The target is a DUF4286 family protein.

Target sequence: MSDNGKALYAVILWLPAAVEADYLQWLDGRHIAEVAAEPGFLRGRRVRLNQTDADGRQGYLVLYDVASSRDLDAYLKGDNRQRFIAFGARFEDVRIERLDGTVEFTV

Starting minibinder sequence: NKPDSVTVTEDPNDSNILTITFRVYPDDKPNPGGFIFLSITFDAKGLSEREIRAIIRIIAAGIKYGLSREEIKEVVDDYIAWVRARRAQ

Structure prediction before any mutation:
Amino acid sequence: MSDNGKALYAVILWLPAAVEADYLQWLDGRHIAEVAAEPGFLRGRRVRLNQTDADGRQGYLVLYDVASSRDLDAYLKGDNRQRFIAFGARFEDVRIERLDGTVEFTV
Amino acid sequence: NKPDSVTVTEDPNDSNILTITFRVYPDDKPNPGGFIFLSITFDAKGLSEREIRAIIRIIAAGIKYGLSREEIKEVVDDYIAWVRARRAQ
Repeated sequence: MSDNGKALYAVILWLPAAVEADYLQWLDGRHIAEVAAEPGFLRGRRVRLNQTDADGRQGYLVLYDVASSRDLDAYLKGDNRQRFIAFGARFEDVRIERLDGTVEFTV
Repeated sequence: NKPDSVTVTEDPNDSNILTITFRVYPDDKPNPGGFIFLSITFDAKGLSEREIRAIIRIIAAGIKYGLSREEIKEVVDDYIAWVRARRAQ
């Protein structure tokens, strides 16, 4: 089945060494699963990037496959996302970039 | 919502019980008297200073993103349970 029309939600994280282990423990142990359980979410993956930022933070990508842009939009506007963001805000000096889009071409 | 002016107080009868209070300016008005106070009370027994600062950051983020006091309390309680579960291992 083609992935065209599905959405992607990408969270790019730049983690300083001081919080990296604890952040990953939370991501891998609980948070990615919580988000992937949201309506329309198909899976979540955490990827270690081959990059650090200008301040030496290690890069990571958390990528969620979502069944539709409508499902993703519902999550982005939903109360659960705000609760997850508040929970993750406890970590100091983390840079986060959030991107979303729709799959328009698949091979 | 814009959180401002955090205060931490101890319960006079139990120093483990902390209340964190923020002054909050709603997003939609530059009104000189247009702020409220939001307070979250929790049991801090066994929590480190770093963990209490983490709770302050959680509350501030909850205010910024428009969570109700009850929702913020739920996130704080969830964090405390998360911390305590790790120590029990």

All structures and changes in binding described here are computed predictions, and none has been measured.

## Mutant 1: Glu49Arg

Where does the Glu49Arg mutant land in predicted binding relative to the starting design?

Result: On par. Binder position 49, in the first helix, makes no lasting contact with the target as either residue, which probably explains why reversing its charge matters little. The starting design remains the incumbent, the best so far.

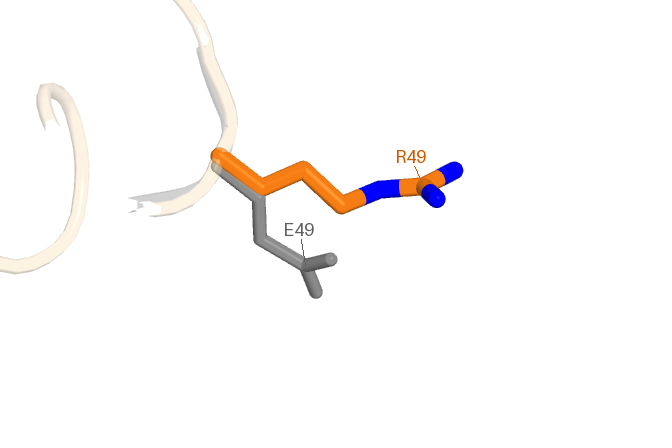
Glu49Arg, with the old side chain gray and the new one orange; target residues, blue in close-ups, are too distant to appear here. In every panel, a dashed line is a polar contact in that particular model; the discussion ignores those that don't recur across predictions.

## Mutant 2: Arg57Asp

What is the predicted effect of Arg57Asp on binding?

Result: Negative. From the binder's first helix, Arg57 hydrogen-bonds to the backbone of target Ala89, Arg90 and Phe91 and lies against Arg90 and Glu92. Aspartate only grazes target Ala89 and Arg90, presumably because it is short and cannot donate those bonds. A new contact between binder Arg86 and target Gln25 does not compensate.

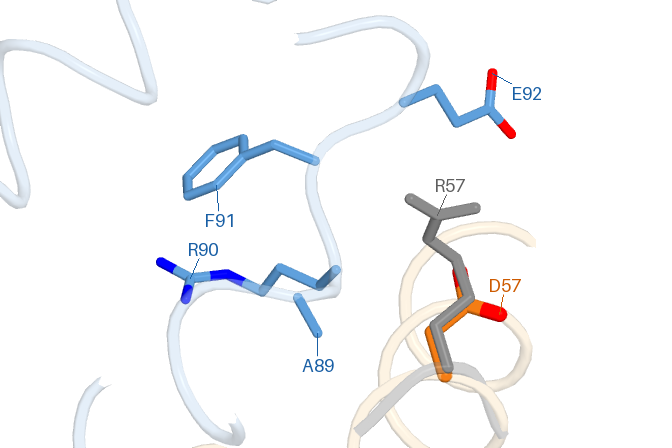
Arg57Asp beside target Ala89, Arg90, Phe91 and Glu92.

## Mutant 3: Tyr65Glu

Would Tyr65Glu be a gain or a loss for modelled binding?

Result: A gain. Like tyrosine, glutamate at this first-helix position rests against target Gln82 and Ile85, but a backbone hydrogen bond to Gln82 now appears. Removing the bulky ring may let the main chain settle closer. The swap is carried forward in a new incumbent.

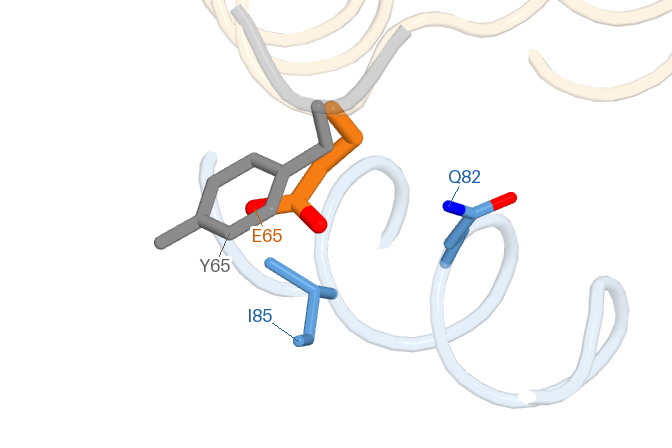
Tyr65Glu with target Gln82 and Ile85.

## Mutant 4: Glu74Gln

Is Glu74Gln expected to give the target a stronger partner than the incumbent?

Result: No, a weaker one. Glu74, in the binder's second helix, forms a salt bridge with target Arg83. Glutamine keeps no stable contact, and binder Glu71 also stops nestling against that arginine. Since glutamine is similar in size but neutral, the missing charge is the likely cause.

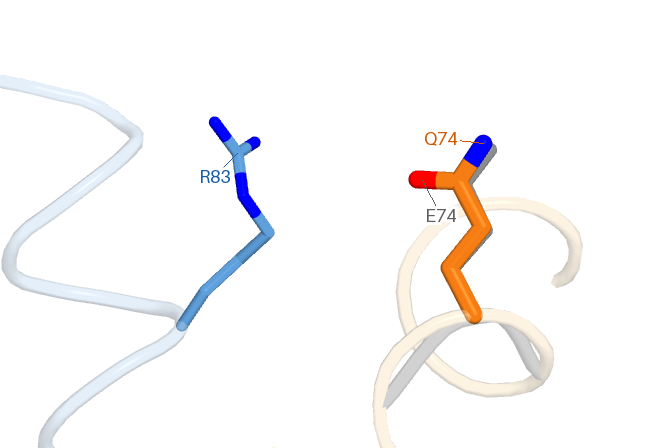
Glu74Gln near target Arg83.

## Mutant 5: Val75Leu

Which better describes the Val75Leu mutant in the predictions, a stronger binder than the incumbent or a weaker one?

Result: A weaker one. Val75, in the binder's second helix, fits against target Arg83, Ala86 and Phe87. Leucine loses Ala86, and packing also lapses between binder Ile58, Glu71 and Trp82 and target Ala86, Arg83 and Trp26, respectively. The longer side chain seems to wedge the surfaces apart.

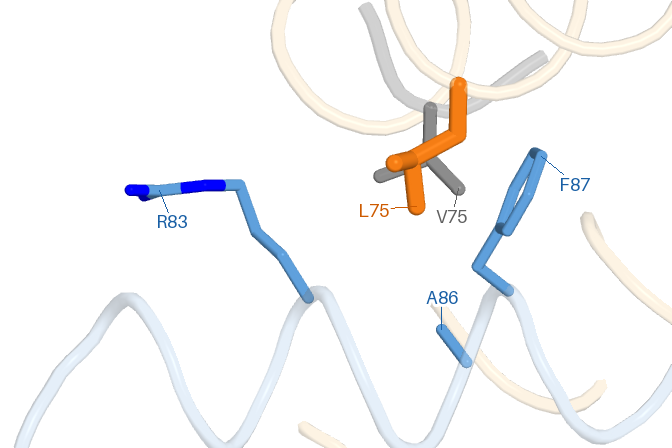
Val75Leu among target Arg83, Ala86 and Phe87.

## Mutant 6: Glu65Val

Does Glu65Val make the modelled association less stable?

Result: No, stability is about the same. Valine gives up target Ile85 but retains the packing and backbone hydrogen bond with target Gln82. The earlier gain here therefore probably owes more to losing tyrosine than to adding a charge. The incumbent keeps Glu65.

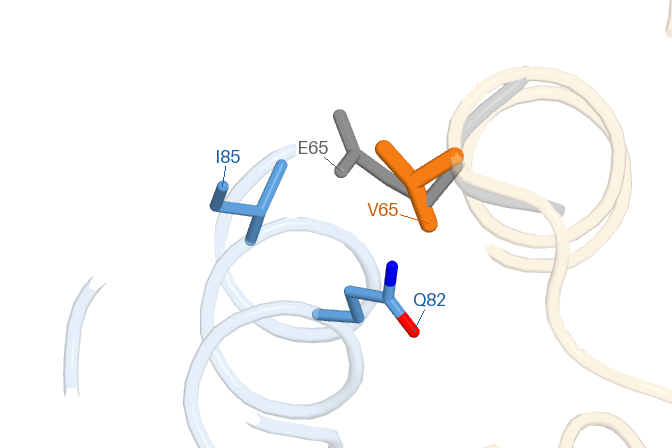
Glu65Val with target Gln82 and Ile85.

## Mutant 7: Tyr79Phe

Where do the predictions place Tyr79Phe relative to the incumbent?

Result: Level with it. Either ring reaches from the binder's second helix to target Phe87 and Arg90, suggesting that the ring does the work and the hydroxyl adds little. Tyrosine stays.

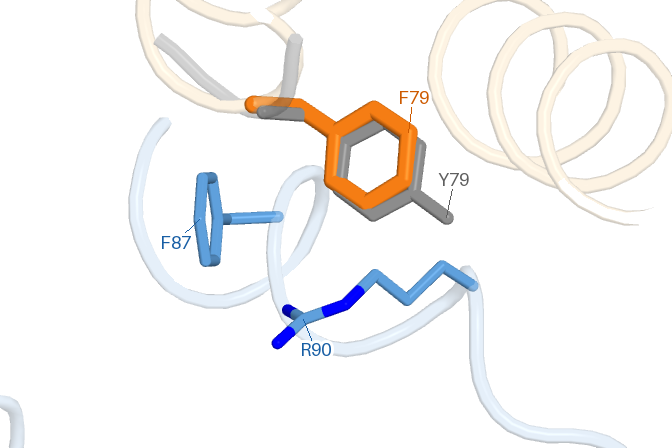
Tyr79Phe beside target Phe87 and Arg90.

## Mutant 8: Glu71Asp

What is the computed effect of Glu71Asp on binding?

Result: Neutral. The shorter acid, in the binder's second helix, no longer lies against target Arg83 but preserves the salt bridge to it. Both acids sit near the like-charged target Asp79. Charge pairing appears to matter more than packing here, and the swap is not adopted.

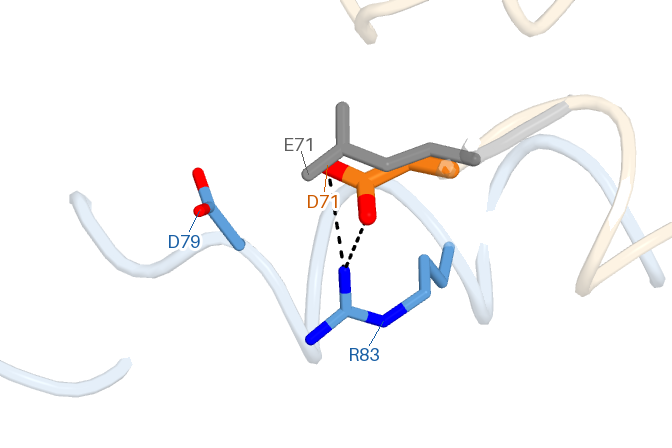
Glu71Asp with target Asp79 and Arg83.

## Mutant 9: Asp78Leu

Is Asp78Leu predicted to be a gain or a loss for binding?

Result: A loss. Asp78, in the binder's second helix, forms a salt bridge with target Arg30 and touches target Phe87. Leucine retains only the Phe87 contact. Binder Trp82 also parts from target Trp26 and Arg30, and binder Arg57 loses its packing with target Arg90. The salt bridge may help organize the surrounding patch.

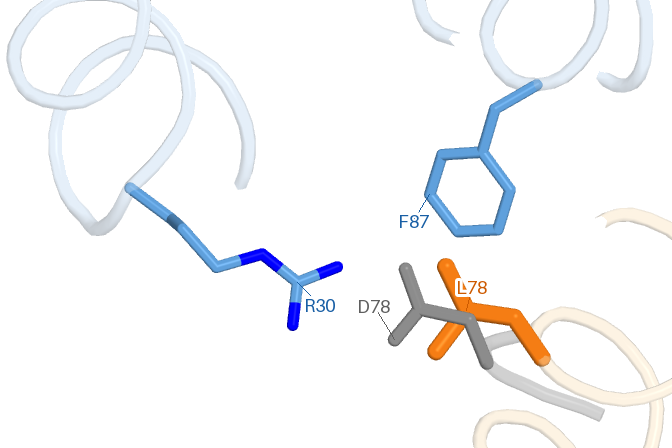
Asp78Leu near target Arg30 and Phe87.

## Mutant 10: Asp78Asn

Does Asp78Asn give the target a stronger predicted partner than the incumbent?

Result: No, a far weaker one. Asparagine resembles aspartate in shape but is uncharged. The salt bridge to target Arg30 disappears, contact with target Phe87 becomes marginal, and binder Trp82 loses target Trp26, Arg30 and Phe87. Leucine may have cost less because its nonpolar surface still covered Phe87.

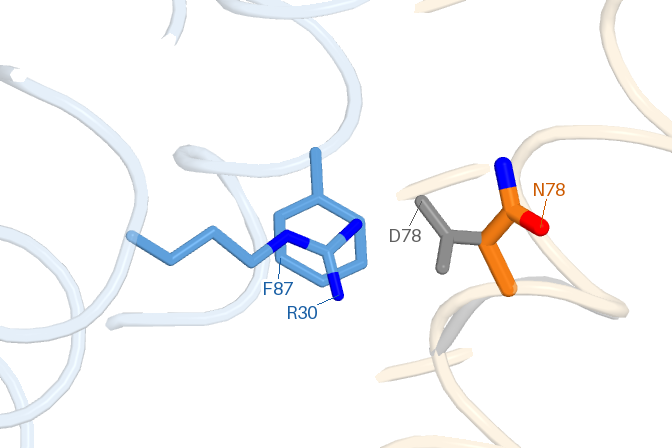
Asp78Asn with target Arg30 and Phe87.

## Mutant 11: Val75Phe

Is the Val75Phe mutant modelled as a stronger binder than the incumbent, or a weaker one?

Result: A much weaker one. No reliable bound arrangement emerges, so the new contacts are unknown. Given the leucine result, a ring probably overfills the space valine occupies against target Arg83, Ala86 and Phe87.

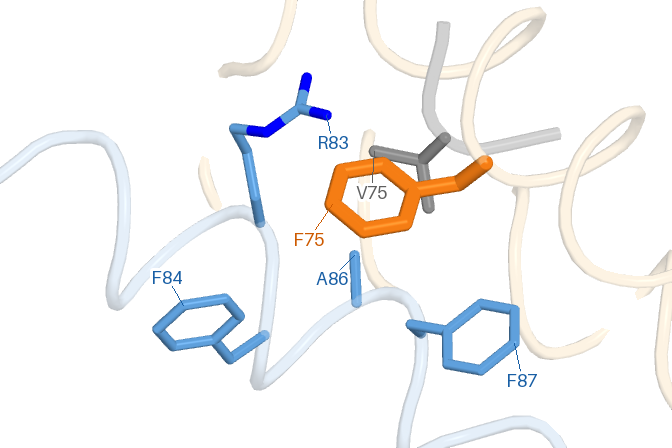
Val75Phe with target Arg83, Phe84, Ala86 and Phe87.

## Mutant 12: Leu67Gln

Is Leu67Gln predicted to make the complex less stable?

Result: Yes, it becomes less stable. Leu67, in the loop between the binder's helices, leans on target Gln82 and Arg83. Glutamine keeps only Gln82, and the salt bridges from binder Glu71 and Glu74 to target Arg83 vanish. Leucine plausibly holds the arginine where those acids can reach it.

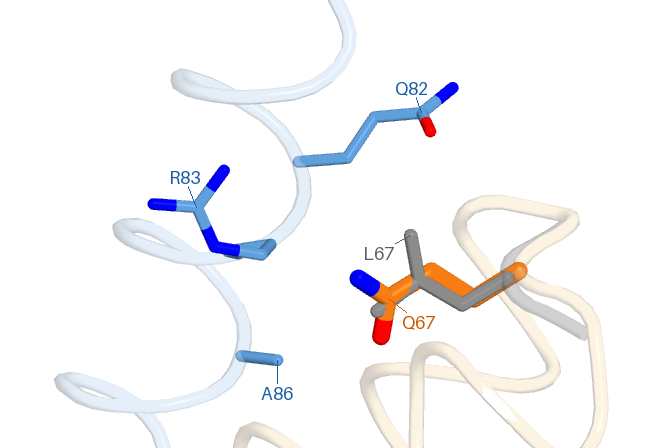
Leu67Gln beside target Gln82, Arg83 and Ala86.

## Mutant 13: Gly62Trp

Where does Gly62Trp land against the incumbent in computed binding?

Result: Far below it. Gly62, in the binder's first helix, just brushes target Ala86, and with tryptophan the complex cannot be modelled with confidence. Glycine's light contact may mark a spot with no room for a large side chain.

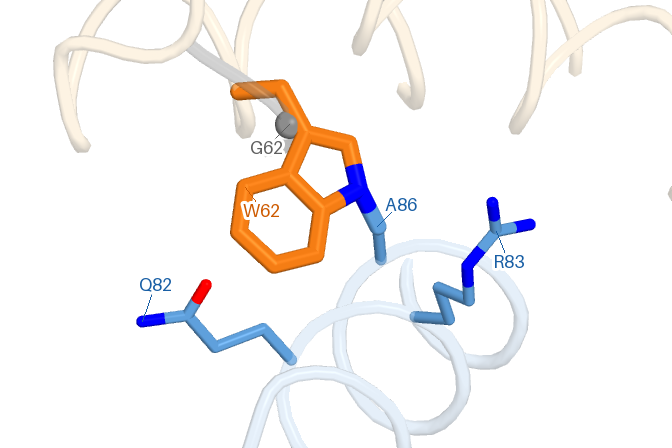
Gly62Trp with target Gln82, Arg83 and Ala86.

## Mutant 14: Ala81Glu

What effect is Ala81Glu expected to have on binding?

Result: Neutral. Neither residue at this position in the binder's second helix engages the target consistently, so the added charge apparently finds no partner there. The incumbent is unchanged.

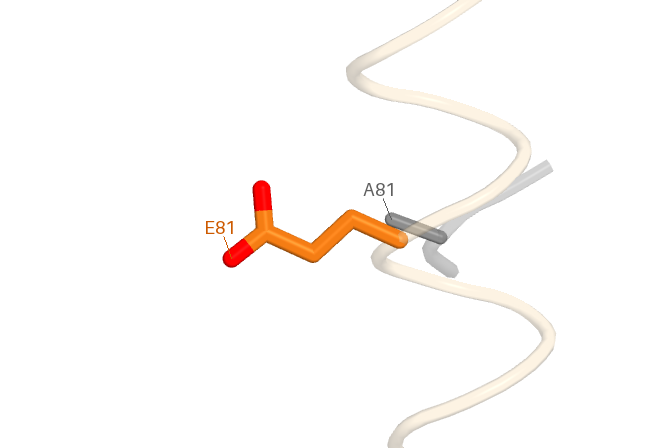
Ala81Glu, with no target residue near enough to show.

## Mutant 15: Ala54Gly

Would Ala54Gly be a gain or a loss for predicted binding?

Result: A gain. Alanine and glycine alike only skim target Arg90 from the binder's first helix, so the contacts do not explain the improvement. Glycine usually destabilizes helices, though removing a methyl group could conceivably ease the fit here. This swap joins Tyr65Glu in the new incumbent.

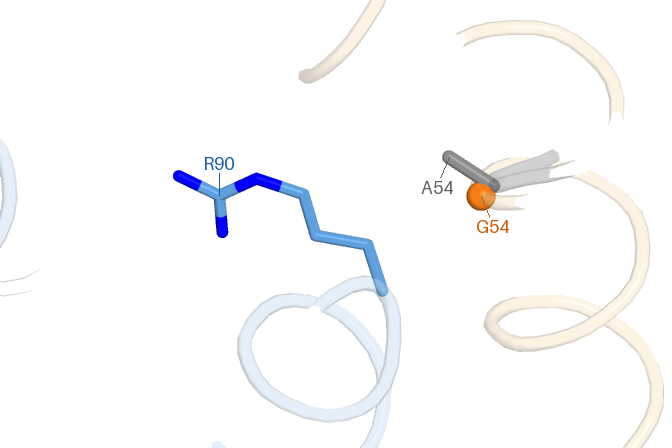
Ala54Gly near target Arg90.

## Mutant 16: Arg86Lys

Do the predictions make Arg86Lys a stronger partner for the target than the incumbent?

Result: No, an equivalent one. In the incumbent, Arg86 in the second helix forms a salt bridge with target Asp22 and a hydrogen bond with target Gln25. Lysine hardly reaches either. These links may be worth little because water competes for them at the interface's edge. Arginine is retained.

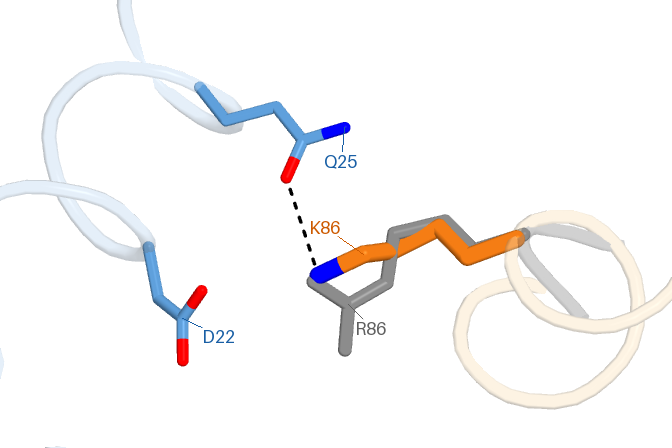
Arg86Lys with target Asp22 and Gln25.

## Mutant 17: Leu67Val

Is the Leu67Val mutant expected to bind more strongly or more weakly than the incumbent?

Result: More weakly. Valine in the binder's loop still meets target Gln82 but loses Arg83, and binder Glu71's packing against that arginine goes too. Together with the glutamine result, this suggests that the position needs both nonpolar character and leucine's reach.

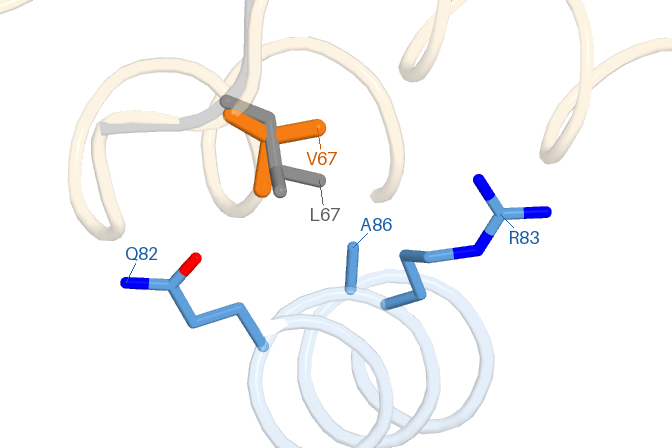
Leu67Val beside target Gln82, Arg83 and Ala86.

## Mutant 18: Asp78Ala

Does Asp78Ala make the computed association less stable?

Result: Yes, much less stable. Alanine forms no salt bridge with target Arg30 and scarcely meets target Phe87, while binder Trp82 loses target Trp26 and Phe87. As with asparagine, giving up both charge and packing at position 78 appears to unsettle the neighboring aromatic contacts.

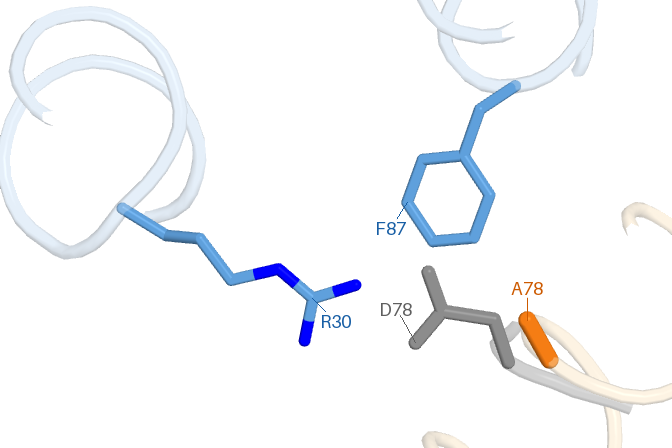
Asp78Ala near target Arg30 and Phe87.

## The final design

The best design overall is Ala54Gly + Tyr65Glu. It is predicted to bind far better than the starting design, and its interface is modelled with confidence.

Final sequence: NKPDSVTVTEDPNDSNILTITFRVYPDDKPNPGGFIFLSITFDAKGLSEREIRGIIRIIAAGIKEGLSREEIKEVVDDYIAWVRARRAQ

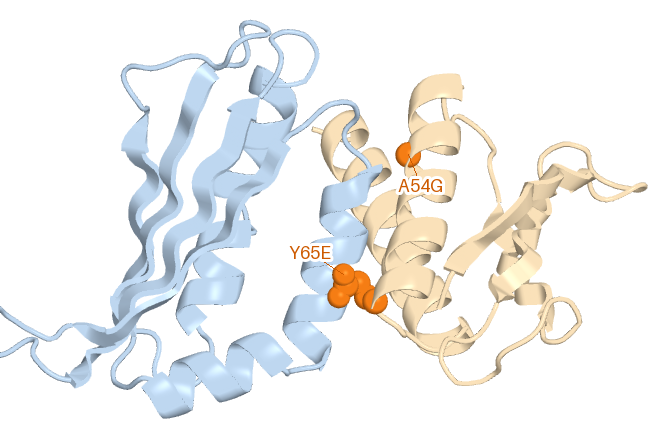
The final complex, with the target pale blue, the binder pale orange and the changes Ala54Gly + Tyr65Glu as orange spheres.

## What this target wants

The predictions favor a close nonpolar fit along the target helix bearing Arg83, Ala86, Phe87 and Arg90. On the binder, that means a compact valine at 75, leucine at 67 and an aromatic ring at 79, where tyrosine and phenylalanine serve equally. Binder Ile58, Ala61 and Trp82 complete this surface, although no mutant tests them directly.

Around that core, they favor acids facing the target's arginines: binder Asp78 for target Arg30, and binder Glu74 with either acid at 71 for target Arg83. Binder Arg57 supplies a long hydrogen-bond donor for the target's backbone. Less bulk is preferred at binder positions 54 (glycine over alanine) and 65 (glutamate or valine over tyrosine), while the swaps tried at 49, 81 and 86 make little difference.

The predictions argue against neutralizing binder Asp78 or Glu74, turning Arg57 into an acid, making Leu67 shorter or polar, and crowding positions 62 or 75 with large side chains.